A helical minibinder against a NIPSNAP domain

An arginine projects from the last strand of the target, a NIPSNAP domain-containing protein from an Actinomycetota bacterium. Beside it lies a hydrophobic groove between helices and sheet, bordered by acidic loops. The starting binder, a 75-residue miniprotein, lays its fourth helix along this groove. Every structure and binding effect described here is computed, and none is an experimental finding.

The target sequence is MTKVVEQSYWKLAEGQREIFDKVVAEMIALAKAEFNVDVTYGAVQNGTQGGNFLFIFTYPDGATFGKFIDTYRTNAAWQGLMKKYEGVPIDELVSDIERIHML

The starting binder, our first baseline, is SFRERLYGAVRAGDVEAFERAMERVGDPELAEQVREAFARRRESKRRNGGKPDFFVAFVAQQLVETAVEFVEANQ

Co-folded model of the target and the binder:
Amino acid sequence: MTKVVEQSYWKLAEGQREIFDKVVAEMIALAKAEFNVDVTYGAVQNGTQGGNFLFIFTYPDGATFGKFIDTYRTNAAWQGLMKKYEGVPIDELVSDIERIHML
Amino acid sequence: SFRERLYGAVRAGDVEAFERAMERVGDPELAEQVREAFARRRESKRRNGGKPDFFVAFVAQQLVETAVEFVEANQ
Repeated sequence: MTKVVEQSYWKLAEGQREIFDKVVAEMIALAKAEFNVDVTYGAVQNGTQGGNFLFIFTYPDGATFGKFIDTYRTNAAWQGLMKKYEGVPIDELVSDIERIHML
Repeated sequence: SFRERLYGAVRAGDVEAFERAMERVGDPELAEQVREAFARRRESKRRNGGKPDFFVAFVAQQLVETAVEFVEANQ
């Protein structure tokens, strides 16, 4: 089956790294447990995105991708995280999402 | 392009530009979801001094991309 990959670049708000890493760690655990979605992120070292963060969501197939997209907003664990981290800001989405079907 | 217009309107919180772009989204259920996400992002950004909540931004980002894909597939 063809993996689906979503990636995007994000800029962090000043002074937000500690809380950001905590939020992301909990989102990573939830994505795997509830949806079988692998989430990774990294600090971009150079190029036009240098200093920003790259997020990568990896879905093992199109069915997993479709299920995530259709259901995550109403998932109780997801809603719990949204409520838990209400008021935790991010600076800006600095790219489109890229959705890639791996060949 | 539509992609640039919708992402730009959402990022700027520009209601007029957003609503003009949304005229291209012919799926009523998707359009409503995007409108709700836009409104939540604008409100969250206002409450947080110009920066939206992480999860609110994520939801908006996902729905905007879905709307862009829908419109581009129907070109």

If R3I/N48F/A57I is engineered into this binder, the target is predicted to find it a far looser partner. The variant cannot be placed reliably. It gives up the salt bridge from R3, on the first helix, to target D96, enlarges A57 against target W10, and puts a ring where N48 grazed the target's G87 and P89. Any of these could be responsible.

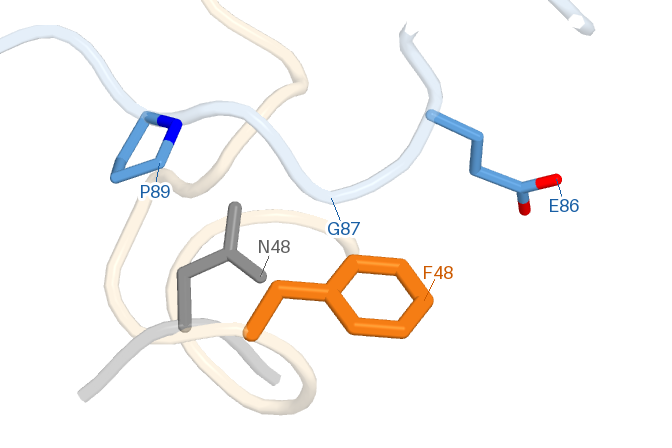
N48F laid onto the earlier pose near target E86, G87 and P89, with the old side chain gray, the new one orange and target residues blue. Only one of the repeated predictions is pictured each time, with dashes for its possible hydrogen bonds; some don't hold up in repeat predictions, and the text doesn't count them.

P52D/A57K/E65D appears, in the model, to impair binding severely, and no dependable pose emerges. P52, in the loop before the fourth helix, hydrogen-bonds through its backbone to target I90, and E65 lies on target I97 and R99. Losing the proline's rigidity or crowding a lysine against target W10 could be costly.

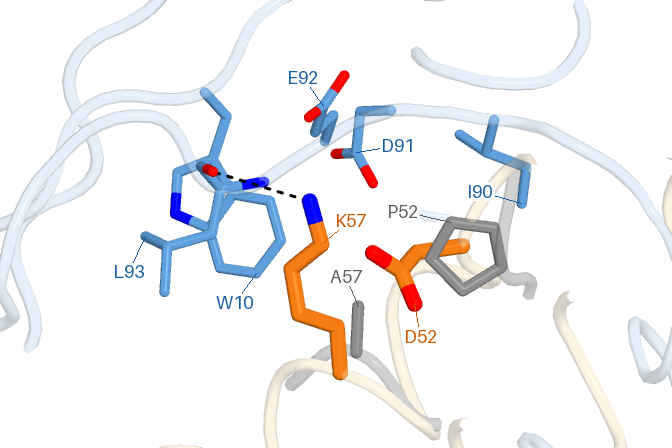
A57K and P52D with target W10, I90, D91, E92 and L93.

Introduced into the baseline, V59E produces essentially no change in predicted binding and is not kept. The glutamate preserves the valine's packing on target Y72 and R73 and adds a hydrogen bond to W78. That bond may only repay the cost of stripping water from a carboxylate.

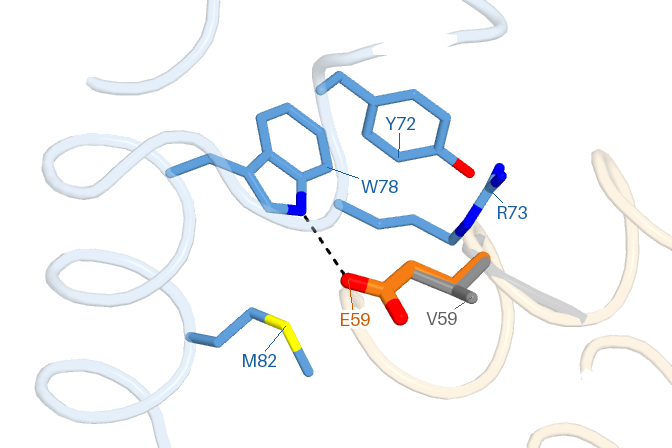
V59E with target Y72, R73, W78 and M82.

Next to the baseline, the F54Y variant is predicted to bind far worse. F54, at the start of the fourth helix, sits among the target's F20, M27, F55 and I90. The tyrosine version has no trustworthy pose, but I suspect this greasy pocket accommodates a hydroxyl poorly.

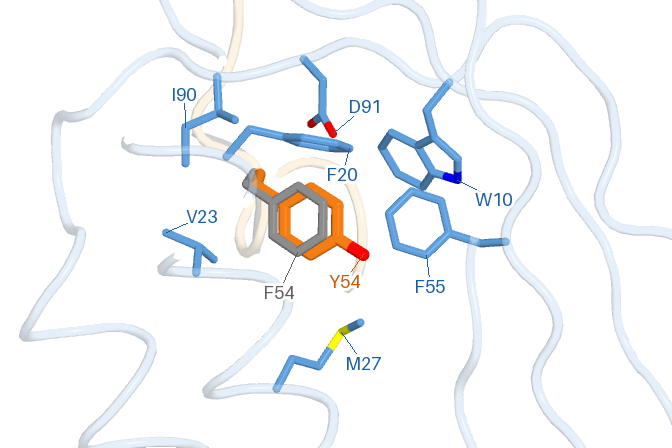
F54Y with target W10, F20, V23, M27, F55, I90 and D91.

With Q33E/E65F/E69F built in, the target is expected to find the binder a looser partner. E33, on the third helix, gains a salt bridge to target R73, and F65 still covers I97 and R99. But F69 cannot keep the salt bridge to target R99, which also loses its hydrogen bonds from binder Q62 and T66. Disrupting that polar network probably outweighs the new ion pair.

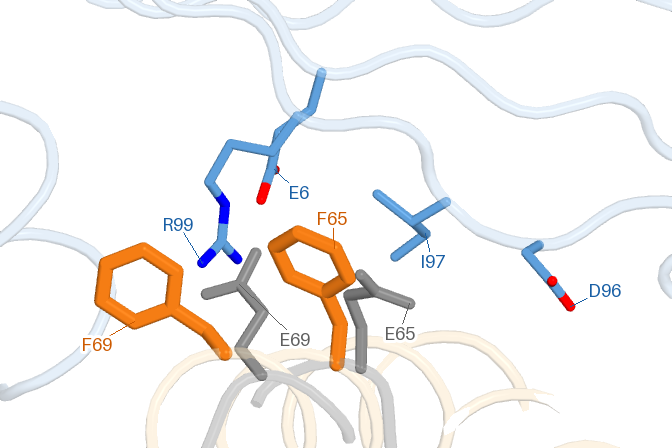
E65F and E69F with target E6, D96, I97 and R99.

R11Y/N48H/V59A appears to impair modelled binding greatly. R11 had rested on target E92, N48 was peripheral, and alanine offers less than V59 did to target Y72 and R73. With the variant's placement uncertain, I cannot apportion the loss.

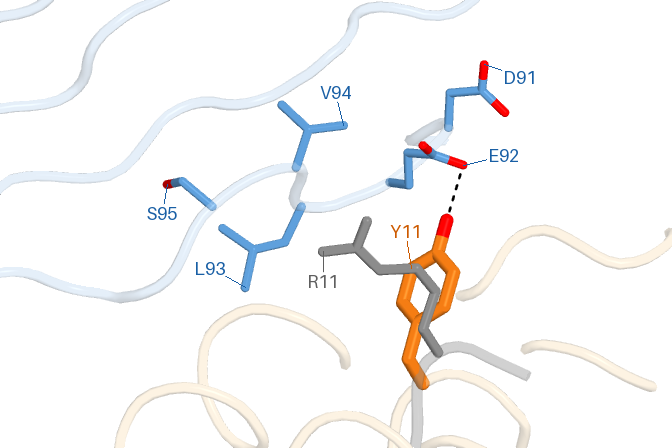
R11Y with the target segment from D91 to S95.

Introduced into the baseline, F55R produces a large predicted loss and leaves no convincing complex. Binder F55 nestles among the target's V23, M27, W78, L81, M82 and Y85, a nonpolar pocket that presumably has little to offer a charged guanidinium.

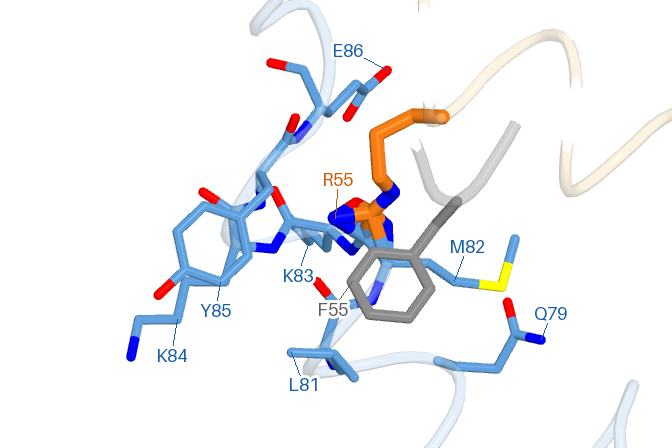
F55R with target Q79 and L81 through E86.

Next to the baseline, the T66D variant binds better in the prediction. On the fourth helix, the threonine's hydrogen bond to target R99 becomes a salt bridge, so charge complementarity is the likely gain. T66D is carried forward as the new baseline, in which some neighboring contacts settle differently.

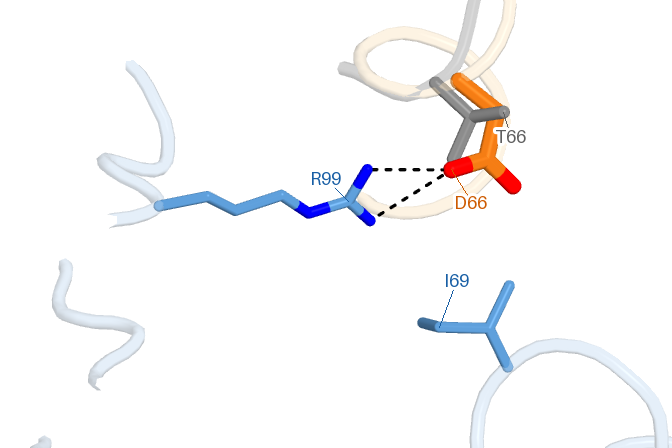
T66D with target I69 and R99.

If R41K/F54W/F55D is engineered in, the target should, by calculation, find the binder a far looser partner, one with no well-defined pose. The substitutions alter R41's salt bridge to target E92, enlarge the ring at 54 and send a carboxylate toward F55's hydrophobic pocket. The last looks especially unfavorable, though it is not tested alone.

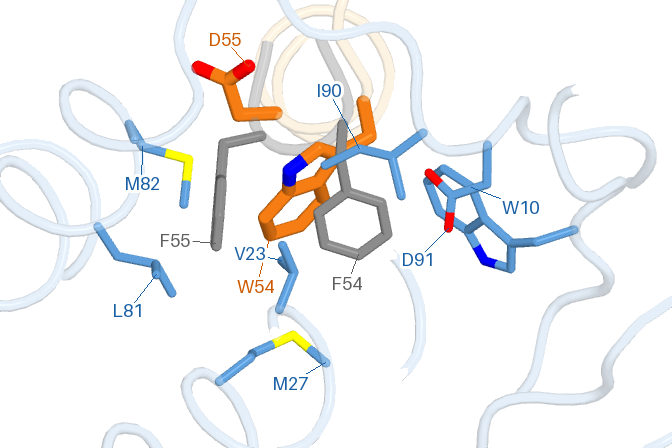
F54W and F55D with target W10, V23, M27, L81, M82, I90 and D91.

Y7H/Q33Y/Q62E appears to weaken predicted binding. H7 still touches target D96, and Y33 remains marginal. Q62 had hydrogen-bonded to both target E6 and R99; glutamate forms a salt bridge with the arginine but brings like charge close to E6. A neutral amide may suit this spot better, although binder R3 also loses its salt bridge to D96.

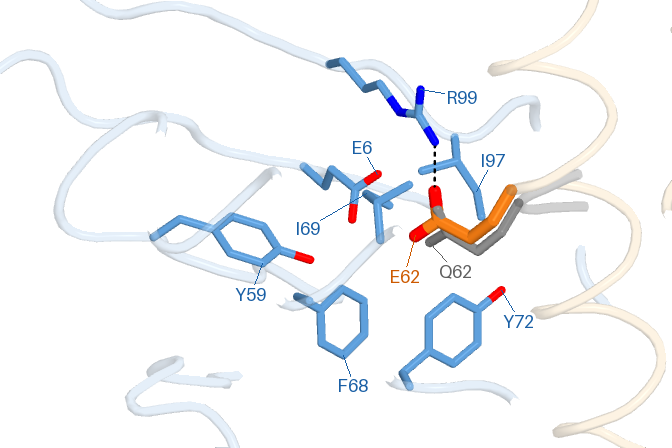
Q62E with target E6, Y59, F68, I69, Y72, I97 and R99.

Introduced into the baseline, F55I produces a large loss in computed binding. No reliable pose remains, even though isoleucine is hydrophobic. Together with the arginine result, this suggests that the pocket by target M27 and W78 needs the size and flat shape of the ring.

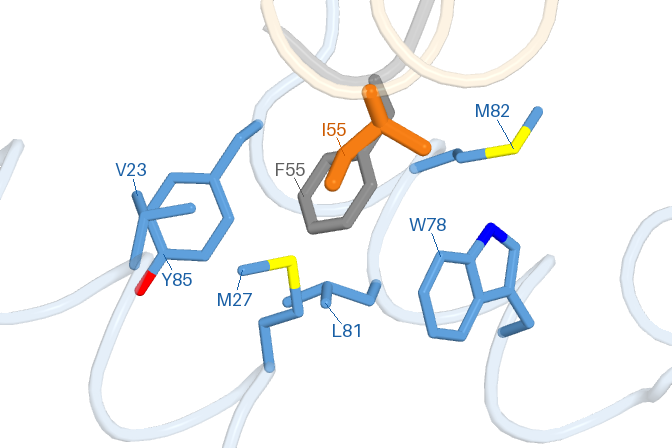
F55I with target V23, M27, W78, L81, M82 and Y85.

Next to the baseline, the R11K/R47E/E65W variant is predicted to bind far worse. In the baseline, binder R11 pairs with target D96 and the S95 backbone, and R47 pairs with target E86; neither replacement holds a lasting contact. W65 leaves target R99 for D96 and I97, hydrogen-bonding to the latter's backbone, which apparently cannot compensate.

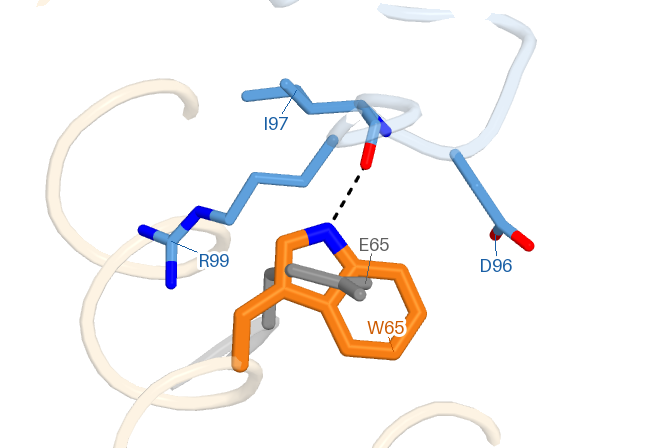
E65W with target D96, I97 and R99.

If P52F is engineered in, the target is predicted to find the binder a looser partner. The ring packs on target E92 and L93, where the proline only brushed the loop, but binder D53 slips off target E86 and F54 off V23. The proline may matter chiefly for shaping the approach to the fourth helix.

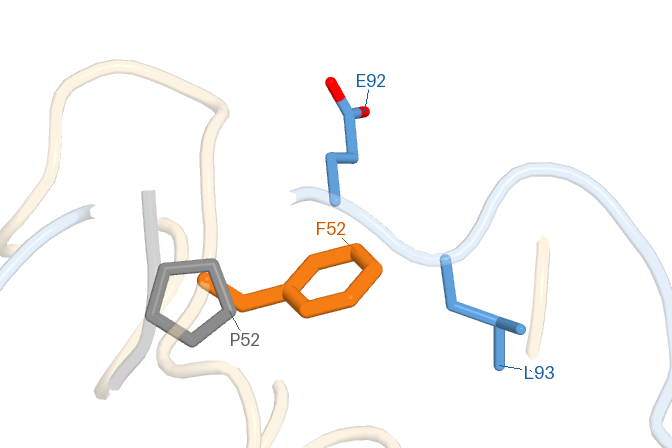
P52F with target E92 and L93.

Q33M/R41Y/A57S appears to impair binding in the model. M33 hardly reaches target R73 and S57 still meets W10, but Y41 drops the salt bridge to target E92, and binder F54 loses V23. The missing ion pair is a plausible cause, though not an isolated one.

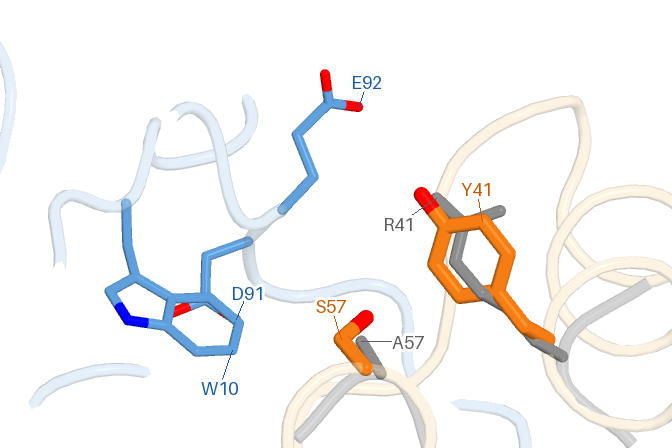
A57S and R41Y with target W10, D91 and E92.

Introduced into the baseline that now carries D66, F54Y again produces a large predicted loss. This time there is a pose. The ring keeps target V23, M27 and I90 and trades W10, F55 and D91 for F20; a backbone hydrogen bond forms to V88, while binder R47 loses target E86. Its hydroxyl gains no hydrogen bond to the target, consistent with a penalty for burying it.

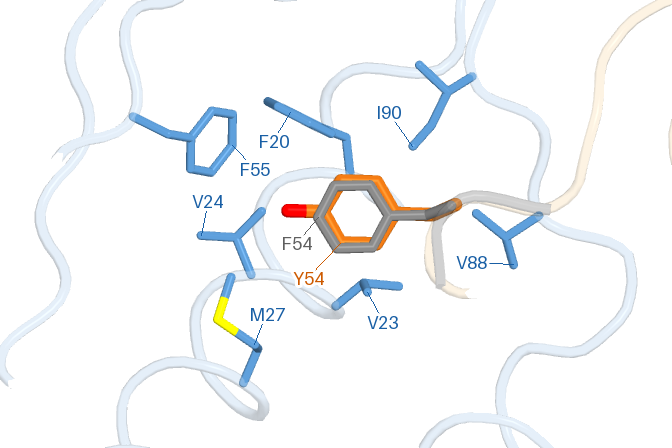
F54Y with target F20, V23, V24, M27, F55, V88 and I90.

Next to the baseline, the Y7N/R11K/D53L variant is expected to bind far worse, and its position on the target is unresolved. Y7 and R11 had both engaged target D96, while D53 hydrogen-bonded to the backbone of target G87 and V88, something a leucine side chain cannot do. Both edges of the interface are disturbed at once.

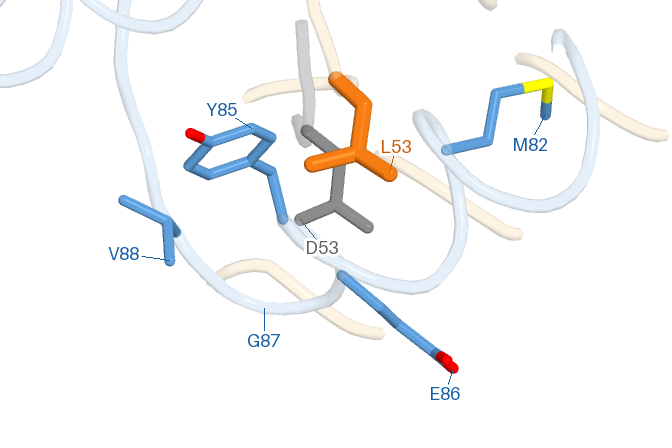
D53L with target M82 and Y85 through V88.

If Q61Y/E65A/E69D is engineered in, the target is predicted to find the binder a far tighter partner. Q61 had packed on target L93 and I97; Y61 packs on E92 and L93 and hydrogen-bonds to E92. A65 rests on target I97, D69 keeps the salt bridge to R99, and binder Y7 gains L93, although R47 loses target E86 and F58 and V59 shed some packing. The tyrosine seems well matched to a surface that is part greasy and part acidic, but the credit belongs to the set. All three substitutions enter the baseline.

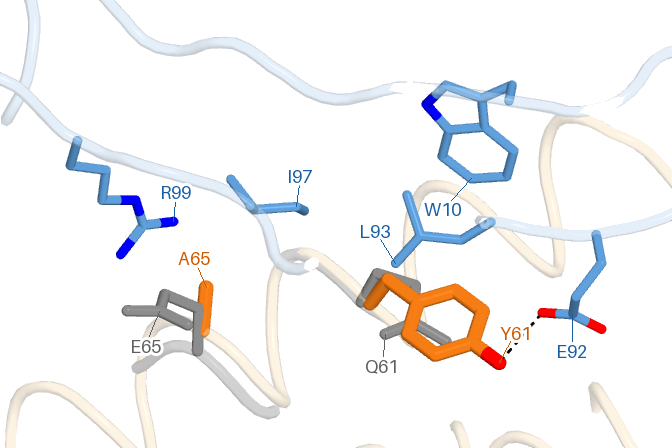
Q61Y and E65A with target W10, E92, L93, I97 and R99.

D69S appears to reduce predicted binding. Serine scarcely reaches target R99 and the salt bridge disappears, which suggests that the arginine benefits from a carboxylate here even with binder D66 nearby.

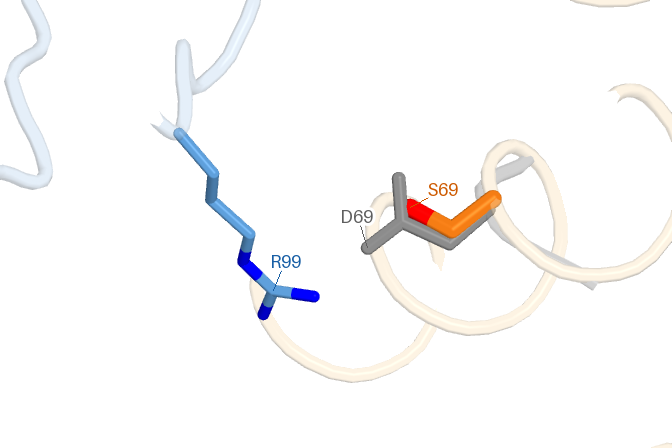
D69S with target R99.

Introduced into the baseline, Y61H produces a loss in modelled binding. Histidine packs on target L93 and I97 but gives up the hydrogen bond to E92. That glutamate exchanges binder R41 for K51 as its partner, and binder F54 shifts from target F20 toward W10. The tyrosine's longer reach probably helps organize this edge.

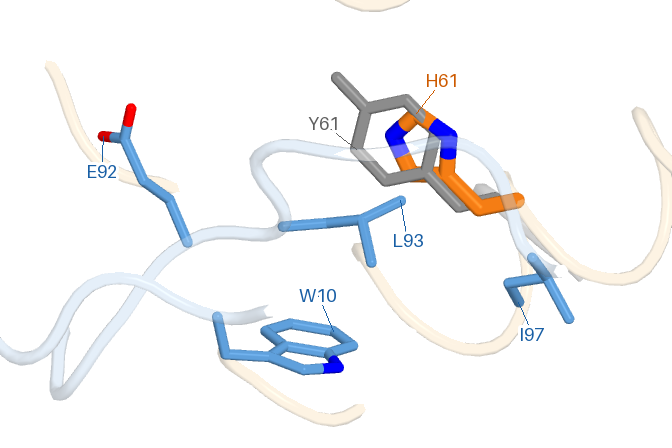
Y61H with target W10, E92, L93 and I97.

The best design overall carries Q61Y/E65A/T66D/E69D. It is predicted to bind far better than the start, with a confidently modelled interface.

Its sequence is SFRERLYGAVRAGDVEAFERAMERVGDPELAEQVREAFARRRESKRRNGGKPDFFVAFVAYQLVADAVDFVEANQ

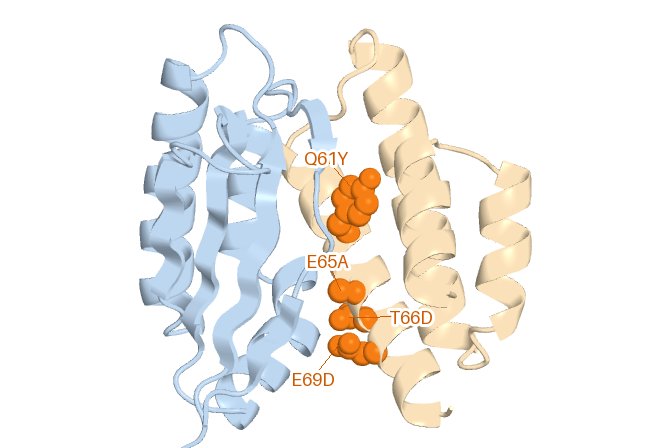
The final complex, with the target pale blue, the binder pale orange and side chains that differ from the start as orange spheres.

For this target, the predictions favor phenylalanines at binder positions 54 and 55, the first against target F20, V23, M27 and I90, the second in the pocket lined by W78, L81 and M82. Binder F58, never varied, packs alongside on target F57, Y72 and W78. They favor aspartates at 66 and 69 facing target R99, tyrosine at 61 reaching E92 and L93, and proline at 52. Less directly, since the evidence comes from combined substitutions, they support a neutral glutamine at 62 between target E6 and R99, alanines at 57 and 65, and arginines at 3, 11 and 41 along the target's acidic rim. Position 59 tolerates glutamate without benefit. The things to avoid are a hydroxyl on the ring at 54, a charged or smaller branched side chain at 55, a bulky ring at 52, and any new contact bought at the expense of the salt bridges to target R99.